Engineer: An isoleucine stands out on this target, a greasy side chain in a loop just past two acidic residues. The target is a Trm112 family protein from Gammaproteobacteria, and the design is a 93-residue minibinder.

Target sequence: MDRKLLEILRCPITKQPLKLLDSTHLETLNRLISEGEMCWADGTAVTEPITEALVTDNQTTIYEVEDGIPVMLEDRSLAADLIFSQ

Starting binder: GLKEVVEEILKIFKEKGVSSKTYDFLYKRFLELIKERKKESGNPDDWEKYEKKVKKVFNLIYFLGKQYILDGEDYDKETIVEIIVFFIELIFQ

A model of the two together, with the target as the first chain:
Amino acid sequence: MDRKLLEILRCPITKQPLKLLDSTHLETLNRLISEGEMCWADGTAVTEPITEALVTDNQTTIYEVEDGIPVMLEDRSLAADLIFSQ
Amino acid sequence: GLKEVVEEILKIFKEKGVSSKTYDFLYKRFLELIKERKKESGNPDDWEKYEKKVKKVFNLIYFLGKQYILDGEDYDKETIVEIIVFFIELIFQ
Repeated sequence: MDRKLLEILRCPITKQPLKLLDSTHLETLNRLISEGEMCWADGTAVTEPITEALVTDNQTTIYEVEDGIPVMLEDRSLAADLIFSQ
Repeated sequence: GLKEVVEEILKIFKEKGVSSKTYDFLYKRFLELIKERKKESGNPDDWEKYEKKVKKVFNLIYFLGKQYILDGEDYDKETIVEIIVFFIELIFQ
């Protein structure tokens, strides 16, 4: 993930700055995905593991990074509450 | 080169605003430019794979254009242009 891009990206919903989701939380996310517990904001199920992700500084919203390209779409966001509620 | 293309995209954003019609217009134009450049490389058989990556890059360009031009973010234009050029170049790697 490009560091210069991280400095300028803002969440399209909350305008919060973004940071990389750490490996521990990414593992939790992928476990929940494998259990069928995660849905995109448009309501469709997340069916594939996520290899890289961003989270808002306020830890509310997660965005996937695919092939080094952040997917900054409101409908392709994830609620972070299940990952950070522990 | 690519800087001039990116600057034209940002100009169109400013002129047309944020809408589904602007997205479709810019995406079609972006696809045409990428296809033309891809034909020159001689790799037409990979287009389906490239098209998915092209759409991801375009969605990022569209988001950055919206954030920079329409939502009043305080970033210099040269920085945004350089980032966009970097991601367009990734399409061809």

Analyst: That is target Ile69, which lies against the binder's third and fourth helices, as do target Leu5 and Ile8. All structures and binding outcomes here are computed, not measured.

Engineer: The starting design is our reference. Is binder Leu64 to Thr with Glu73 to Lys a predicted improvement or regression?

Analyst: A large regression. Leu64, in helix 3, rests on target Leu5 and Ile8, while Glu73, in a loop, only grazes target Arg10. The variant has no reliable pose. Small, polar threonine may cover that hydrophobic pair poorly, though the mutations are not separated.

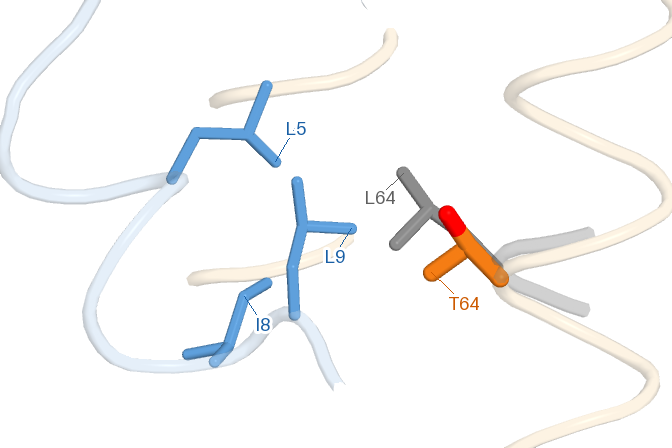
Leu64 to Thr near target Leu5, Ile8 and Leu9, with the old side chain gray, the new one orange and target residues blue. These views use one predicted model apiece and draw its polar contacts as dashes; only those that persist from model to model count as bonds in the text.

Engineer: Is Gln67 to Glu with Glu73 to Ala likely to harm binding?

Analyst: No, likely neutral. Gln67, in helix 3, hydrogen-bonds to the backbone of target Ile8 and Arg10. Glutamate trades those bonds for a salt bridge with target Lys15, perhaps an even exchange. Ala73 makes no lasting contact.

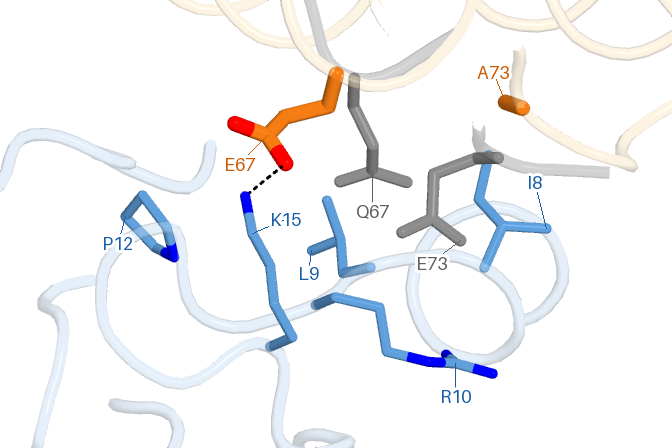
Gln67 to Glu and Glu73 to Ala near target Ile8, Arg10 and Lys15.

Engineer: Up, down or flat: predicted binding after Phe63 to Asn and Tyr75 to Phe?

Analyst: Down. Phe63, in helix 3, covers target Leu9, Pro12 and Met72, and loop residue Tyr75 hydrogen-bonds to the target's Ile8 backbone. The mutations remove a ring and a hydroxyl, but without a dependable pose, neither can be singled out.

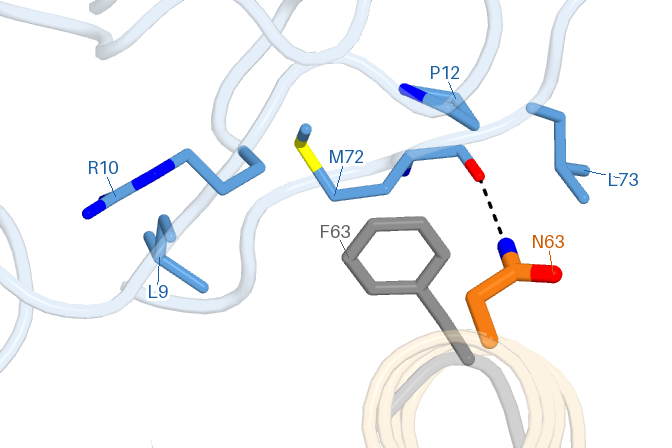
Phe63 to Asn near target Leu9, Pro12 and Met72.

Engineer: Does Lys56 to Arg with Val57 to Leu loosen the modelled hold?

Analyst: No, it is about unchanged. In helix 3, arginine keeps lysine's salt bridges to target Glu66 and Asp67. Both positions give up packing on target Ile69, but new contacts from binder Leu60 and Tyr68 may compensate.

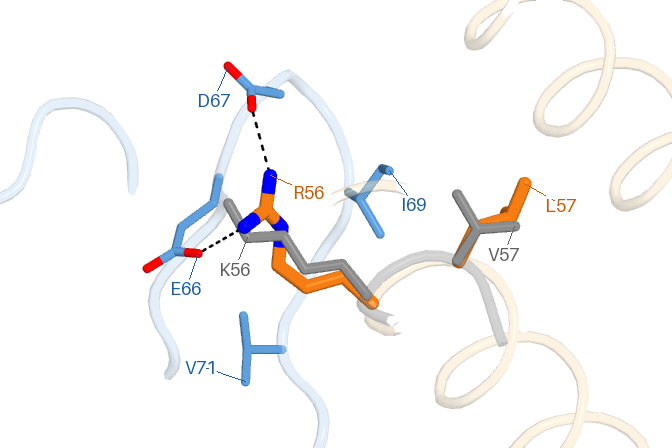
Lys56 to Arg and Val57 to Leu near target Glu66, Asp67 and Ile69.

Engineer: Is Lys56 to Ser with Gln67 to Lys predicted to be favourable or unfavourable?

Analyst: Strongly unfavourable, and the binder's placement becomes uncertain. Serine cannot replace the salt bridges, and Lys67 would bring positive charge toward target Arg10 and Lys15. Either could contribute.

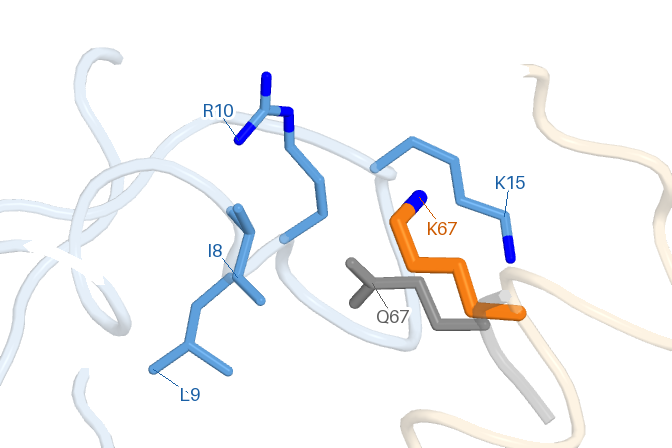
Gln67 to Lys near target Ile8, Arg10 and Lys15.

Engineer: Do Glu82 to Gln and Phe87 to Trp, in helix 4, favour complex formation in the prediction?

Analyst: They disfavour it. Gln82 loses the salt bridge to target Lys4. Trp87 keeps phenylalanine's contacts with target Leu5 and Ile69 and adds Asp2 and Gly68, so touching more residues does not guarantee a gain. The lost charge or the added bulk could be responsible.

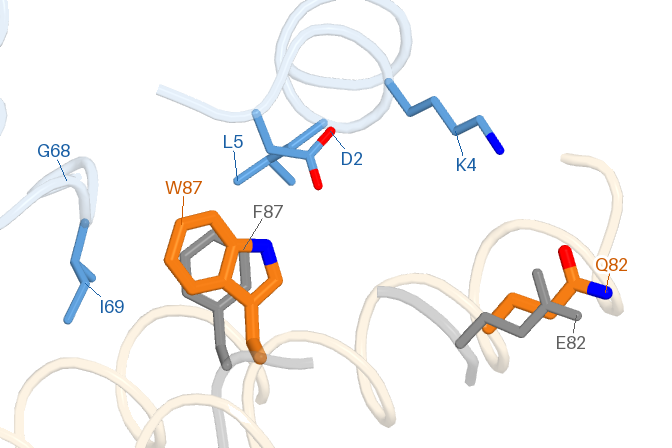
Phe87 to Trp and Glu82 to Gln near target Asp2, Lys4, Leu5 and Ile69.

Engineer: Is Asp71 to Thr with Glu73 to Lys an expected improvement or regression?

Analyst: Neither; it performs on par. Thr71, in helix 3, drops the salt bridge to target Lys15, which therefore seems dispensable. Lys73 makes no stable contact, and its tolerance here points to Leu64 to Thr as the likelier cause of the first variant's decline.

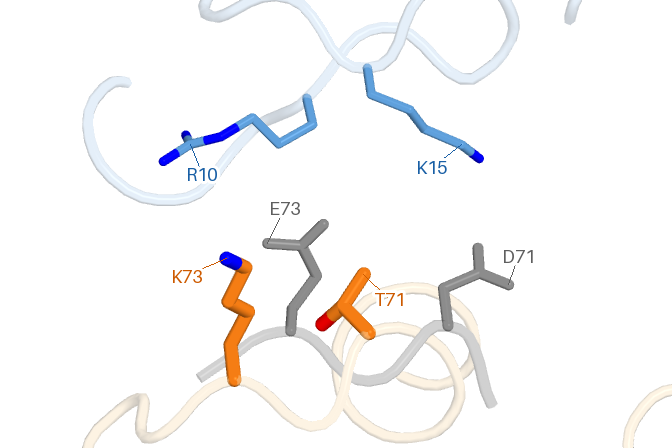
Asp71 to Thr and Glu73 to Lys near target Arg10 and Lys15.

Engineer: Is Lys53 to Arg with Glu73 to Gly likely to be harmful?

Analyst: No, likely neutral. In helix 3, Lys53 only brushes target Ile69, and arginine brushes that and Asp67. Gly73 is out of contact, and binder Asp71's salt bridge again disappears without evident cost.

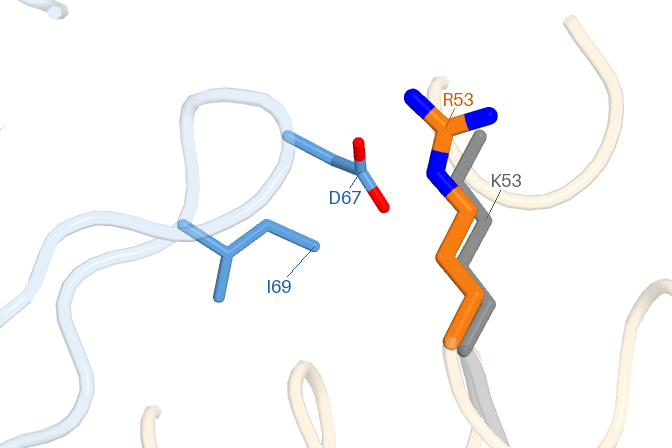
Lys53 to Arg near target Asp67 and Ile69.

Engineer: Where does predicted binding go with Lys56 to Leu, Leu64 to Asn, Gln67 to Glu and Tyr75 to Asn?

Analyst: Far down, with no trustworthy pose. Glu67 is tolerated in an earlier variant, so suspicion falls on the others, which remove the salt bridges to the target's acidic loop and two side chains covering target Ile8.

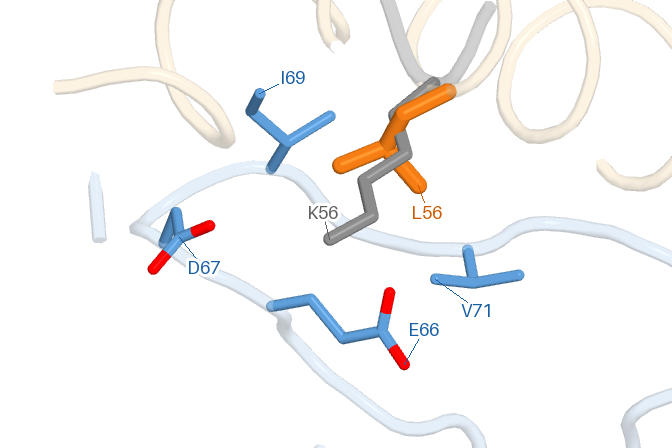
Lys56 to Leu, laid onto the reference pose, near target Glu66, Asp67 and Ile69.

Engineer: Does Glu48 to Lys with Leu90 to Lys reduce the predicted hold?

Analyst: No, it becomes firmer, and this variant is the new reference. Neither position, in helices 3 and 4 respectively, contacts the target consistently before or after. Binder Leu60 gains packing on target Leu5, but it does that in neutral variants too, so contacts don't explain the gain.

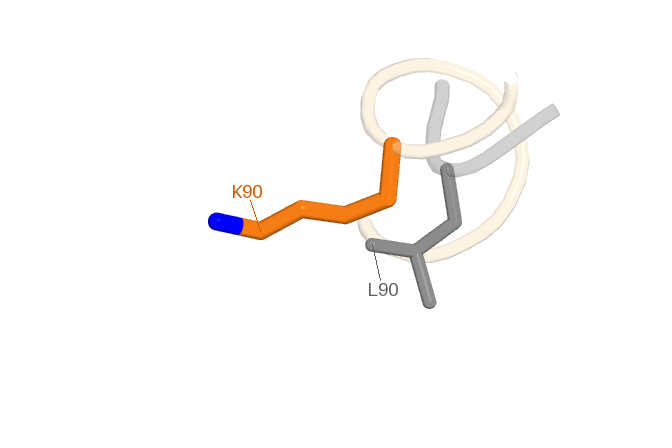
Leu90 to Lys, with no target residue close enough to draw.

Engineer: How favourable does the prediction find Phe63 to Leu, Gln67 to Arg, Asp71 to Glu and Asp76 to Ser?

Analyst: Very unfavourable. Leu63 keeps target Met72 but loses Leu9 and Pro12. Arg67 retains one backbone hydrogen bond yet sits close to target Arg10, where like charges probably repel. Glu71 hardly reaches target Lys15, and loop position 76 stays out of contact. Both variants with a positive residue at 67 fare badly, though neither isolates it.

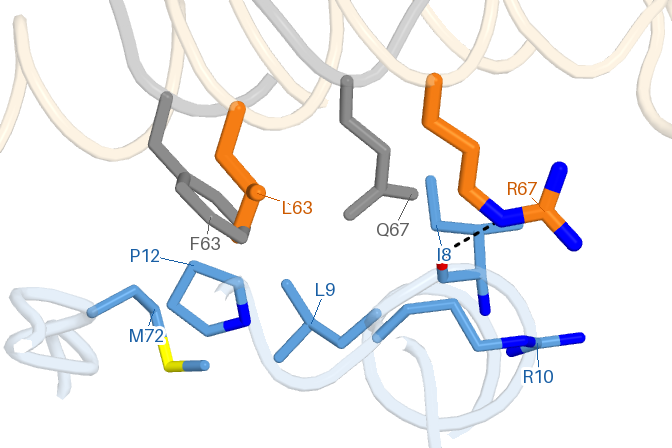
Phe63 to Leu and Gln67 to Arg near target Arg10, Pro12 and Met72.

Engineer: Is the modelled complex favoured or disfavoured by Lys56 to Tyr, Phe63 to Asn, Phe86 to Met and Phe87 to Tyr?

Analyst: Favoured, so all four enter the reference. Tyr56 exchanges the salt bridges for packing on target Val71 and Leu73 and a hydrogen bond to Arg76, while binder Lys52 takes over target Glu66. Asn63 swaps hydrophobic packing for a hydrogen bond to the target's Met72 backbone, so a ring is not essential there.

In helix 4, Met86 settles against target Asp2, which phenylalanine only skims. Tyr87 keeps target Leu5 and Ile69 and adds hydrogen bonds to the Asp2 and Gly68 backbone. Tyrosine plausibly suits places where hydrophobic surface borders polar groups, but the credit belongs to the set.

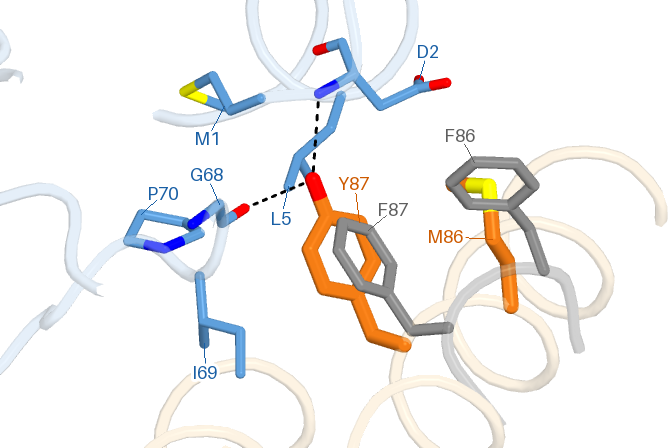
Phe87 to Tyr and Phe86 to Met near target Asp2, Leu5, Gly68 and Ile69.

Engineer: Is Leu70 to Glu with Ile80 to Leu a computed improvement or regression?

Analyst: Neither. Glu70, in helix 3, just reaches target Lys15, and position 80, in helix 4, grazes target Ile8 with either side chain. Both seem too peripheral to matter much.

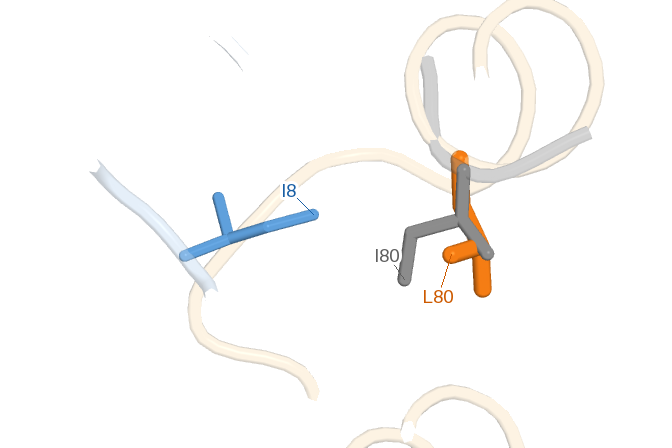
Ile80 to Leu near target Ile8.

Engineer: Is Tyr62 to Arg with Gln67 to Asn likely to hurt binding?

Analyst: No, likely beneficial, and this becomes the reference. Position 62, in helix 3, has no regular target partner either way. The shorter Asn67 gives up glutamine's backbone bonds, stays against target Arg10 and hydrogen-bonds to Lys15. Binder Asn63 switches to the target's Arg10 backbone and binder Tyr68 engages the Ile8 backbone, while Tyr87 loses its bond to target Gly68. The rearranged network may explain the gain, though Arg62 could act indirectly.

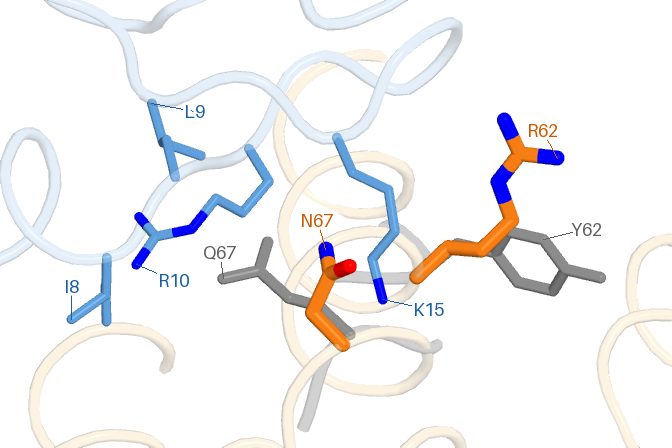
Gln67 to Asn and Tyr62 to Arg near target Ile8, Arg10 and Lys15.

Engineer: Up, down or flat in the prediction: Tyr75 to Phe with Tyr87 to Ala?

Analyst: Down. Phe75 still lies on target Ile8, but Ala87 loses the ring's packing on target Asp2, Leu5 and Ile69 and its backbone bond. That looks the likelier cause, although Phe75 also appears in an earlier losing variant.

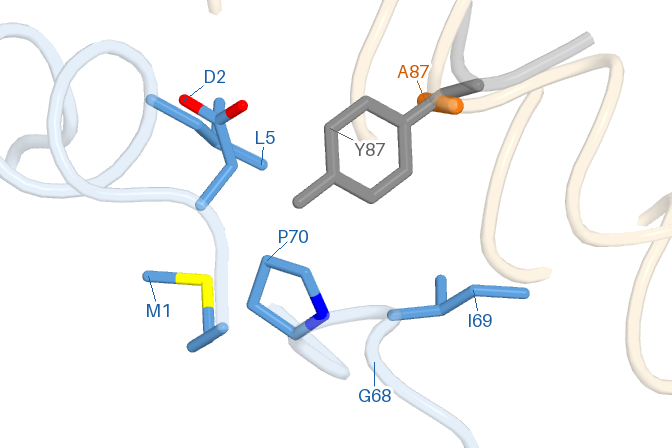
Tyr87 to Ala near target Asp2, Leu5 and Ile69.

Engineer: Do Val57 to Phe and Leu60 to Tyr weaken the expected hold?

Analyst: Yes, greatly, leaving no convincing pose. In helix 3, Val57 meets target Ile69, and Leu60 fits against target Leu5 and Pro70. Two aromatic rings probably overfill this central space.

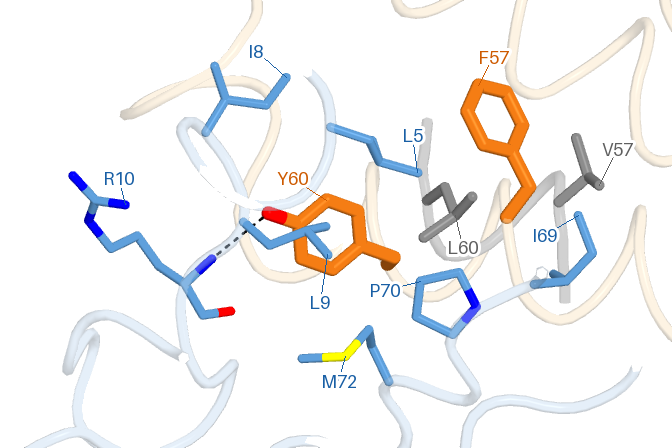
Leu60 to Tyr and Val57 to Phe near target Leu5, Ile69 and Pro70.

Engineer: Is Lys52 to Arg with Asn67 to Glu computed as favourable or unfavourable?

Analyst: Unfavourable. Arg52, in helix 3, preserves the salt bridge to target Glu66, and Glu67 turns the hydrogen bond with target Lys15 into a salt bridge. However, binder Tyr68 loses a hydrogen bond to target Arg10. Glutamate is on par with glutamine earlier, so asparagine's shorter reach may matter more than charge pairing, though Arg52 is not ruled out.

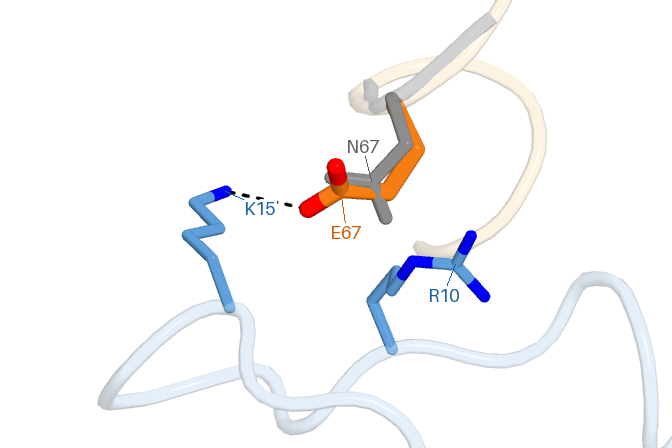
Asn67 to Glu near target Arg10 and Lys15.

Engineer: Do Lys14 to Glu, Ser41 to Arg, Tyr56 to Lys and Asn59 to Gly favour the predicted complex?

Analyst: They disfavour it. Positions 14 and 41, in helices 1 and 2, make no persistent target contact. Lys56 forms a salt bridge with target Glu66 but gives up Leu73 and Arg76. Gly59 loses most of asparagine's packing on target Leu73 and may destabilize helix 3. Poorer coverage of that target loop is a plausible cause.

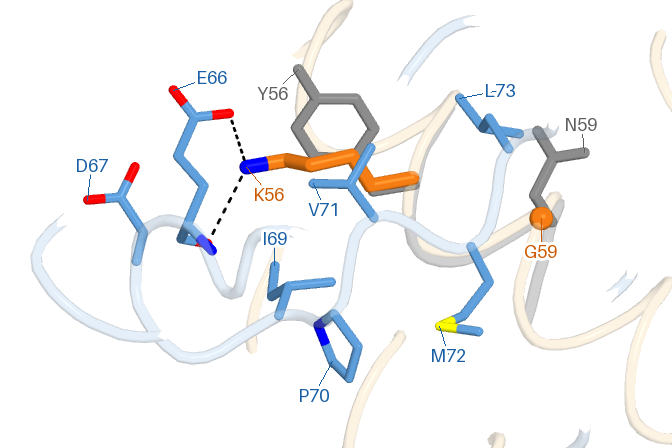
Tyr56 to Lys and Asn59 to Gly near target Glu66, Val71 and Leu73.

Engineer: Which design comes out best overall?

Analyst: The reference carrying Glu48 to Lys, Lys56 to Tyr, Tyr62 to Arg, Phe63 to Asn, Gln67 to Asn, Phe86 to Met, Phe87 to Tyr and Leu90 to Lys. Its predicted binding is far better than the start's, with a confidently modelled interface.

Final binder: GLKEVVEEILKIFKEKGVSSKTYDFLYKRFLELIKERKKESGNPDDWKKYEKKVKYVFNLIRNLGKNYILDGEDYDKETIVEIIVMYIEKIFQ

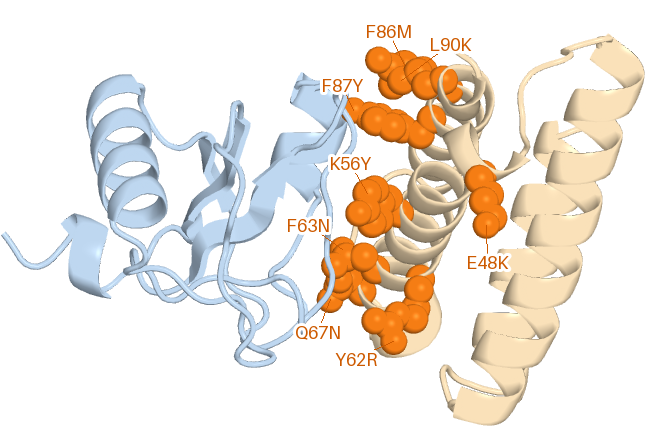
The final complex, with the target pale blue, the binder pale orange and side chains that differ from the start as orange spheres.

Engineer: What does this target want from a binder?

Analyst: The predictions favour compact hydrophobic side chains at binder positions 57, 60, 64 and 83, covering target Leu5, Ile8 and Ile69. Tyrosines flank them: Tyr56 reaches target Val71, Leu73 and Arg76, Tyr68 meets Ile8 and Arg10, and Tyr87 spans Asp2, Leu5 and Ile69. Short amides at 63 and 67 suit the target's Arg10 backbone and Lys15, with a positive residue at 52 facing Glu66.

Mostly on evidence from combined mutations, the predictions argue against a polar residue at 64, rings at 57 and 60 together, alanine at 87, and positive charge at 67, beside target Arg10.